Antibody Fv variants against H/ACA RNA-protein complex component Gar1

The target is Gar1 from Methanohalophilus: MKRLGVVSHLIGGRKLIVKGSESMAFCNIKDLPRKGSAVLDKKVARIGKVSDIIGPTAQPYIVVKIFSDVPDSKIKSWIREKVYVK

The starting Fv, with each chain numbered sequentially: VH: QVQLVESGGGVVRPGRSLRLSCAASGFTFSDYSMNWVRQAPGKGLEWVAYIRYDGKIKYYRDSVKGRFTISRDDSKNTLYLQMNSLRTEDTAVYYCARENYPPDKDGENPILLDVWGLGTTVTVSS VL: DIVMTQSPLSLSVTPGEPASISCRSSQSLQLGPSYIPLDWYLQKPGHSPQLLIYLRSKRASGVPDRFSGSGSGTEYTLKISRVEAEDVGVYYCMQTLMLPYTFGQGTKLEIK

A model of the two together, with the target as the first chain:
Amino acid sequence: MKRLGVVSHLIGGRKLIVKGSESMAFCNIKDLPRKGSAVLDKKVARIGKVSDIIGPTAQPYIVVKIFSDVPDSKIKSWIREKVYVK
Amino acid sequence: QVQLVESGGGVVRPGRSLRLSCAASGFTFSDYSMNWVRQAPGKGLEWVAYIRYDGKIKYYRDSVKGRFTISRDDSKNTLYLQMNSLRTEDTAVYYCARENYPPDKDGENPILLDVWGLGTTVTVSS
Amino acid sequence: DIVMTQSPLSLSVTPGEPASISCRSSQSLQLGPSYIPLDWYLQKPGHSPQLLIYLRSKRASGVPDRFSGSGSGTEYTLKISRVEAEDVGVYYCMQTLMLPYTFGQGTKLEIK
Repeated sequence: MKRLGVVSHLIGGRKLIVKGSESMAFCNIKDLPRKGSAVLDKKVARIGKVSDIIGPTAQPYIVVKIFSDVPDSKIKSWIREKVYVK
Repeated sequence: QVQLVESGGGVVRPGRSLRLSCAASGFTFSDYSMNWVRQAPGKGLEWVAYIRYDGKIKYYRDSVKGRFTISRDDSKNTLYLQMNSLRTEDTAVYYCARENYPPDKDGENPILLDVWGLGTTVTVSS
Repeated sequence: DIVMTQSPLSLSVTPGEPASISCRSSQSLQLGPSYIPLDWYLQKPGHSPQLLIYLRSKRASGVPDRFSGSGSGTEYTLKISRVEAEDVGVYYCMQTLMLPYTFGQGTKLEIK
């Protein structure tokens, strides 16, 4: 599992915005998370998939679309949580 | 009623310590992240510290790192700010504020400081 | 840290006239087409701050429609179409894009 970053926002009820880790600053596109990559919490529970990468190259933000089977009550628990991709 | 009440302010000399308390009532305290925000006399608002709902994640403004410690005791519904090595520039009214992510009518979840206390005054003077 | 810069810092307005307050951020606050975590607060004399506008342009509950917010990128504006006596106080813009959350310096609004 590679660290993706820290969850900073919830948008539209079911998209998490992840502030990318420092290792992503000024990365080549090939080294950034790929659209469709599964995103996991620290307990290896499935959160959702990468749907977009936004923001400046100095500070990428990753948009994560939460899986439809994740209950709404779970989503708040991920705010400020470290999340991972692989 | 949803309410936050700060206490523990006072007048102290530089280098001394104070502990601020923020008593919460009317809501489930353990569900919410909390912040401290301060306002120096005649000056603007300045964010100081954040603690997550579970107490496991804390953030501080650079000027207070290493001197201030935010903490919470959910069994007492109370937020704390331990302020050590106080400086004259720490003189301010200190507010506690509840952080929430309420759904709005458009389905968005803004980050809001939706409940504020009345503040407690800290004066650091030599 | 994101620096928020307000102008003017003080404003004196005849009742019934419009007012406009600018806020500039040191970097873009935009996270999506309609998600811009830029809020406006009013602190009336002797009170805690109260939310007026959130997500750039959305009015908080109970806020009159004479208050409006606009802007994009790094430039934001709060407008009051007709200033009333109850609007006196200090106005702050605030970003919640990232910690540390930061406020503008404040704009004091007074009645002529």

Every structure and every effect on binding here comes from a computational prediction, and none is measured.

The first round enters light Y35D, and the predicted result is a large regression from the starting design. Light Tyr35, in CDR-L1, lies against target His9 and Ile11. With aspartate there, the model cannot place the antibody reliably, so there are no new contacts to read. A short, charged side chain is probably a poor substitute for a ring covering a histidine and an isoleucine. The start remains the incumbent.

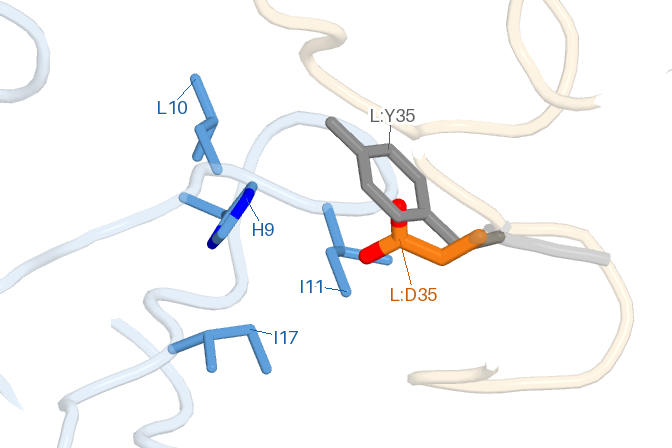
Light Y35D is overlaid on the earlier pose near target His9, Ile11 and Ile17, with the old side chain gray, the new one orange and target residues blue. The close-ups each come from a single predicted structure, whose polar contacts are dashed; the text goes by what most predictions agree on, which may be fewer bonds.

According to the prediction, heavy I111K makes the binder far worse at holding the target. Heavy Ile111, in CDR-H3, also rests against target His9, and the lysine variant has no dependable docking geometry. The likely trouble is that compact, branched hydrocarbon gives way to a flexible positive charge in the neighborhood of target Arg80. The isoleucine stays.

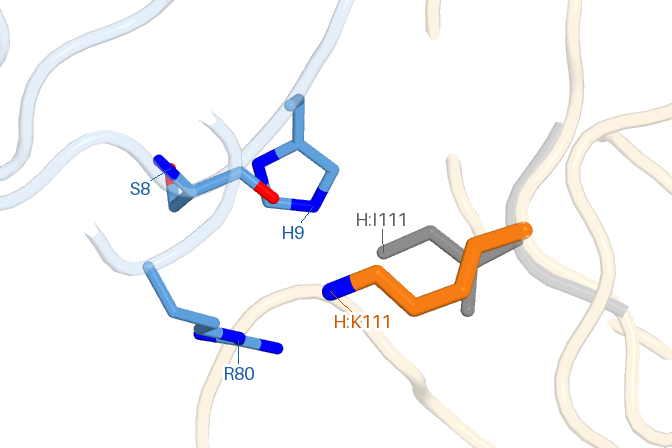
Heavy I111K is overlaid on the earlier pose beside target Ser8, His9 and Arg80.

The binder with heavy D31S, heavy E108Q and light R56A is a much weaker predicted hit than the incumbent. Beforehand, heavy Asp31 in CDR-H1 hydrogen-bonds through its backbone to target Lys76, and heavy Glu108 in CDR-H3 bonds to the backbone of target Gly12. Light Arg56, in CDR-L2, has no consistent partner on the target. The mutant complex is too uncertain to interpret, and the blame cannot be assigned to any one mutation. The set is dropped.

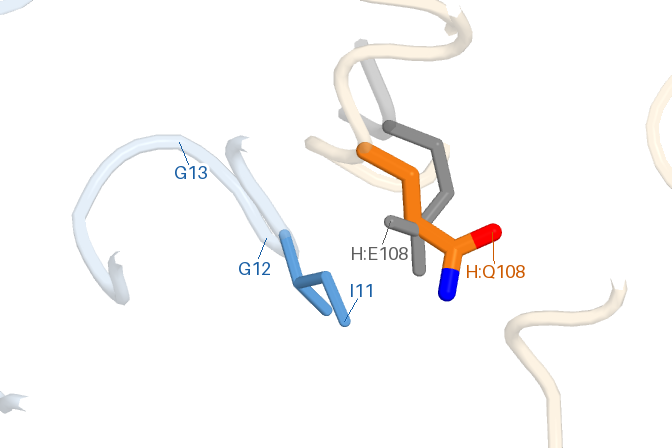
Heavy E108Q is overlaid on the earlier pose next to target Ile11, Gly12 and Gly13.

The sequence containing light Y35F is predicted to bind the target more tightly. Phenylalanine keeps the tyrosine's packing against target His9 and Ile11, while a backbone hydrogen bond from light Leu97 to target His9 disappears. Taken with the aspartate result, this suggests that the ring is the useful part and the hydroxyl is dispensable, although the contacts do not explain the gain itself. This variant becomes the incumbent.

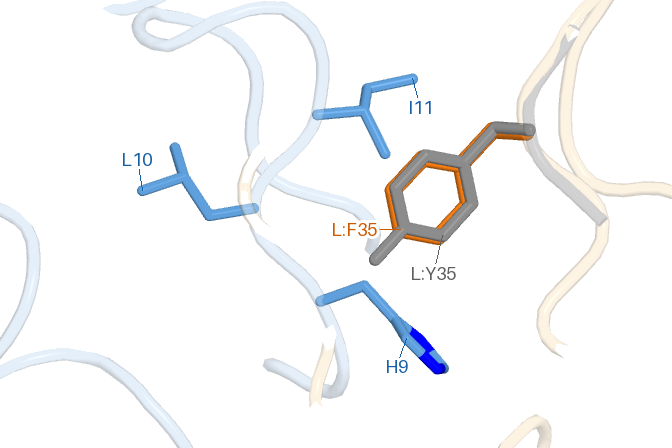
Light Y35F is shown with target His9, Leu10 and Ile11.

Next comes light Y101Q, a computed regression from the incumbent. Light Tyr101, in CDR-L3, hydrogen-bonds to target Arg80, whereas glutamine only grazes it. Heavy Glu99 picks up a salt bridge to that arginine, but apparently this does not compensate. Glutamine can form hydrogen bonds too, so what it lacks here is plausibly tyrosine's reach and rigidity. The tyrosine is kept.

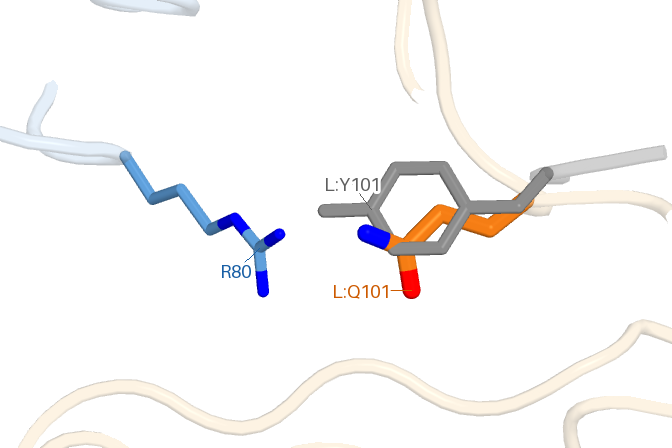
Light Y101Q is shown beside target Arg80.

By the model's account, heavy G107L, N109W and I111Y together leave the binder far worse at holding the target. All three sit in CDR-H3. In the incumbent, heavy Gly107 makes a backbone-to-backbone hydrogen bond with target Gly13, heavy Asn109 leans on target Leu10, and heavy Ile111 meets target His9. The mutant finds no convincing placement and is set aside. Enlarging three nearby residues may overcrowd the loop, but this round cannot separate their effects.

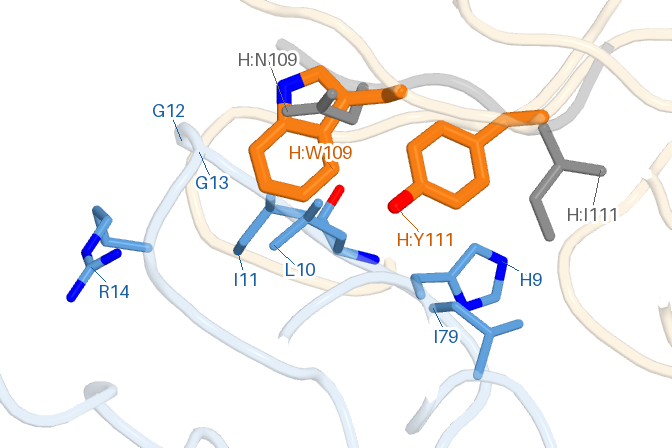
Heavy N109W and I111Y are overlaid on the earlier pose, with target His9 through Arg14 and Ile79.

The binder with heavy G107L alone is also modelled as a far weaker hit than the incumbent. Where glycine brings its backbone up to target Gly13, leucine leaves the whole binding arrangement uncertain. Glycine permits close approaches and backbone angles that other residues find difficult, and either could matter against this target loop. This mutation is enough to produce a loss like the previous one, so its two companions remain unjudged. The glycine stays.

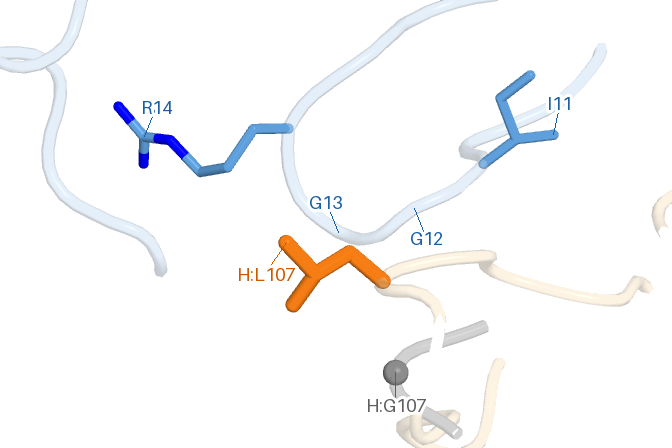
Heavy G107L is overlaid on the earlier pose near target Ile11, Gly12, Gly13 and Arg14.

The sequence containing light P37Q is expected to bind much more loosely. Light Pro37, in CDR-L1, only brushes target His9. Glutamine makes fuller contact with it, and heavy Gly107 and Asn109 both gain hydrogen bonds to the backbone of target Gly12. These contacts do not account for the loss. Proline may help hold CDR-L1 in shape, a contribution that counting contacts would miss. The incumbent stands.

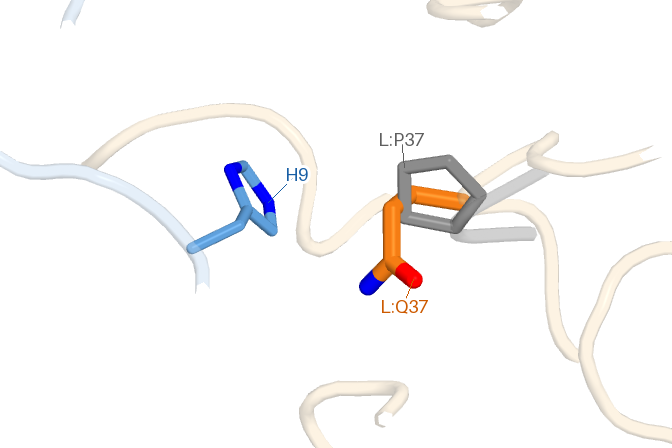
Light P37Q is shown next to target His9.

Light L99N comes in as a large predicted regression from the incumbent. Light Leu99, in CDR-L3, lies against target Arg80, and the asparagine variant cannot be docked with any certainty. Arginine has a hydrocarbon stem and a flat charged head, both of which can take nonpolar packing. Asparagine is close to leucine in size but polar, which probably suits that job less well. Leucine is retained.

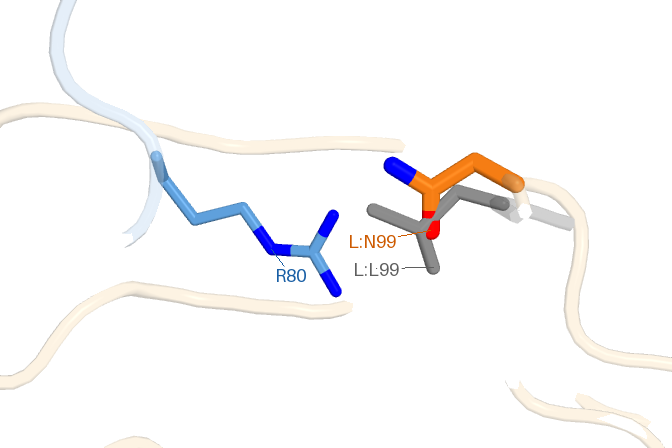
Light L99N is overlaid on the earlier pose beside target Arg80.

According to the prediction, light M98D makes the binder better at holding the target. Methionine at this CDR-L3 position hardly reaches target Lys19 and Tyr61. Aspartate settles against Lys19 and forms a salt bridge with it. The gain most likely comes from replacing an underused hydrophobic side chain with a charge that has a partner, in contrast to aspartate at light position 35. The incumbent now carries light Y35F and M98D.

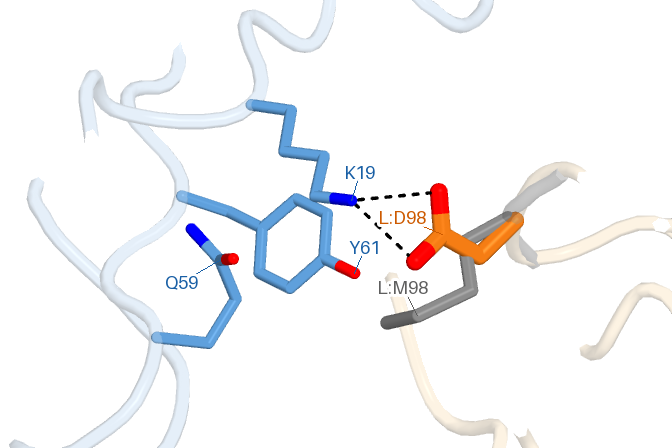
Light M98D is shown with target Lys19, Gln59 and Tyr61.

The binder with heavy R52K, light G32S and light R56A is a stronger predicted hit than the incumbent. Heavy Arg52, in CDR-H2, hydrogen-bonds to the backbone of target Ile79 and lies against target Glu81 in a salt bridge. Lysine preserves all of that and adds a hydrogen bond to the backbone of target Ser77. Light Ser32, in CDR-L1, makes a glancing contact with target Ile11 that glycine lacks, and light position 56 still has no lasting contact.

Nearby, heavy Ile57 now packs against target Arg80 and Glu81, while heavy Asp54 ends up close to the like charge of Glu81. A better fit of CDR-H2 is a reasonable reading, but no single mutation can take the credit. All three are carried forward.

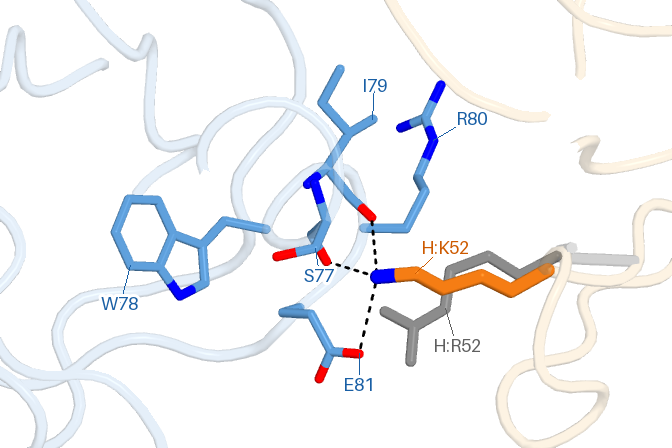
Heavy R52K is shown against target Ser77 through Glu81.

The sequence containing light L31A binds far more loosely in the model. Light Leu31, in CDR-L1, covers target His9 and Ile17, while alanine just skims Ile17 and Ile54 on the target. A methyl group seems too small to fill this patch on the target's strands. The incumbent is unchanged.

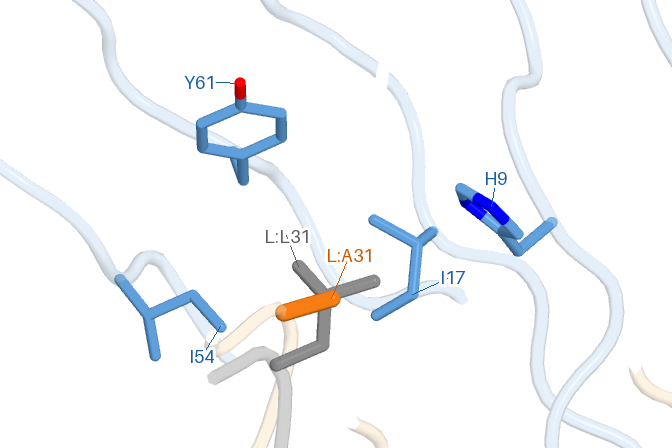
Light L31A is shown with target His9, Ile17, Ile54 and Tyr61.

At the same position, light L31D is a large computed regression from the incumbent. In place of leucine's packing against target His9 and Ile17, there is no trustworthy complex at all. Aspartate restores some of the size that alanine lacks but puts a charge against a largely nonpolar surface. Both results point to a need for hydrophobic bulk, and leucine stays.

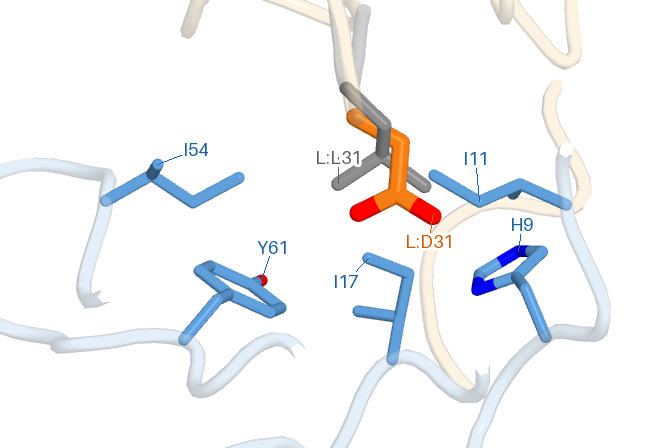
Light L31D is overlaid on the earlier pose among target His9, Ile11, Ile17, Ile54 and Tyr61.

The prediction has heavy N109W, heavy I111K and light F35Y together making the binder worse at holding the target. Tryptophan extends the asparagine's contact with target Leu10 to Ile11 and Asp72. Lysine trades the isoleucine's packing against target His9 for a hydrogen bond to the backbone of target Ser8, and sits near the positive charge of target Arg80. Light Tyr35 touches the same residues as phenylalanine.

Elsewhere, heavy Tyr101 gains contact with target Leu10 but loses its packing and backbone hydrogen bond to target Lys76, and light Tyr101 loses its bond to target Arg80. Earlier rounds make the lysine and the restored hydroxyl plausible suspects, but the tryptophan's own effect is unknown. None of the three is kept.

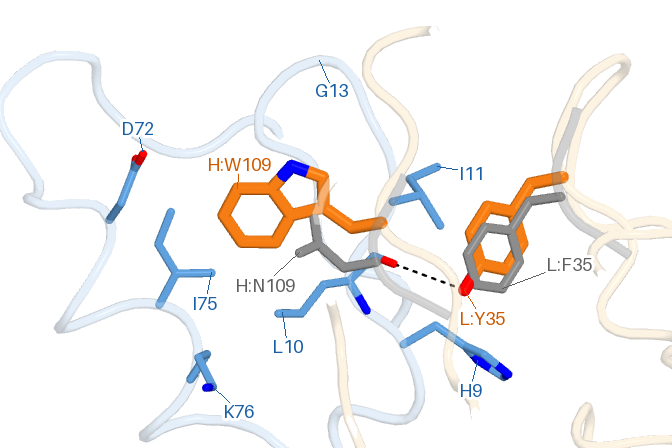
Heavy N109W and light F35Y are shown with target His9, Leu10, Ile11, Asp72 and Lys76.

The binder with heavy I57N is a weaker predicted hit than the incumbent. Heavy Ile57, in CDR-H2, rests across target Arg80 and Glu81. Asparagine instead hydrogen-bonds to the backbone of Arg80 and to Glu81. Such bonds must compete with water, and here they seem to be worth less than the packing they replace. Isoleucine is retained.

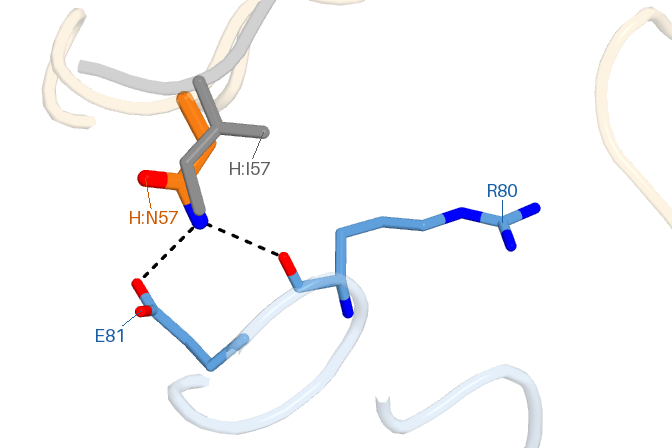
Heavy I57N is shown beside target Arg80 and Glu81.

The best design in the series carries heavy R52K with light G32S, Y35F, R56A and M98D. It is predicted to bind far better than the start, and its interface is modelled with confidence.

Its sequence: VH: QVQLVESGGGVVRPGRSLRLSCAASGFTFSDYSMNWVRQAPGKGLEWVAYIKYDGKIKYYRDSVKGRFTISRDDSKNTLYLQMNSLRTEDTAVYYCARENYPPDKDGENPILLDVWGLGTTVTVSS VL: DIVMTQSPLSLSVTPGEPASISCRSSQSLQLSPSFIPLDWYLQKPGHSPQLLIYLASKRASGVPDRFSGSGSGTEYTLKISRVEAEDVGVYYCMQTLDLPYTFGQGTKLEIK

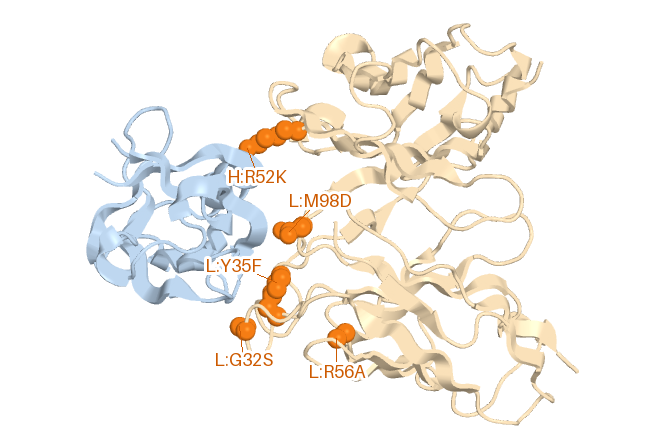
The whole final complex is shown with the target pale blue, the binder pale orange and the side chains that differ from the start as orange spheres.

For this target, the predictions favor nonpolar cover around target His9, Ile11 and Ile17: leucine at light 31, an aromatic ring at light 35, preferably phenylalanine, and isoleucine at heavy 111. Around target Arg80 they favor hydrophobic packing from light Leu99 and heavy Ile57, with a hydrogen bond from light Tyr101. Heavy Tyr50, Tyr53 and Tyr101 add packing along target Lys76 to Arg80, though no round mutates them.

Charge is favored where it has an opposite partner, as with light Asp98 at target Lys19 (it also hydrogen-bonds to target Tyr61 in the final model) and heavy Lys52 at target Glu81. Heavy Gly107 and light Pro37 look worth keeping, probably for loop shape. The predictions argue against putting charge on the patch around target His9, shrinking light Leu31, adding bulk at heavy 107, or swapping hydrophobic packing for small polar side chains around target Arg80, even when new hydrogen bonds appear.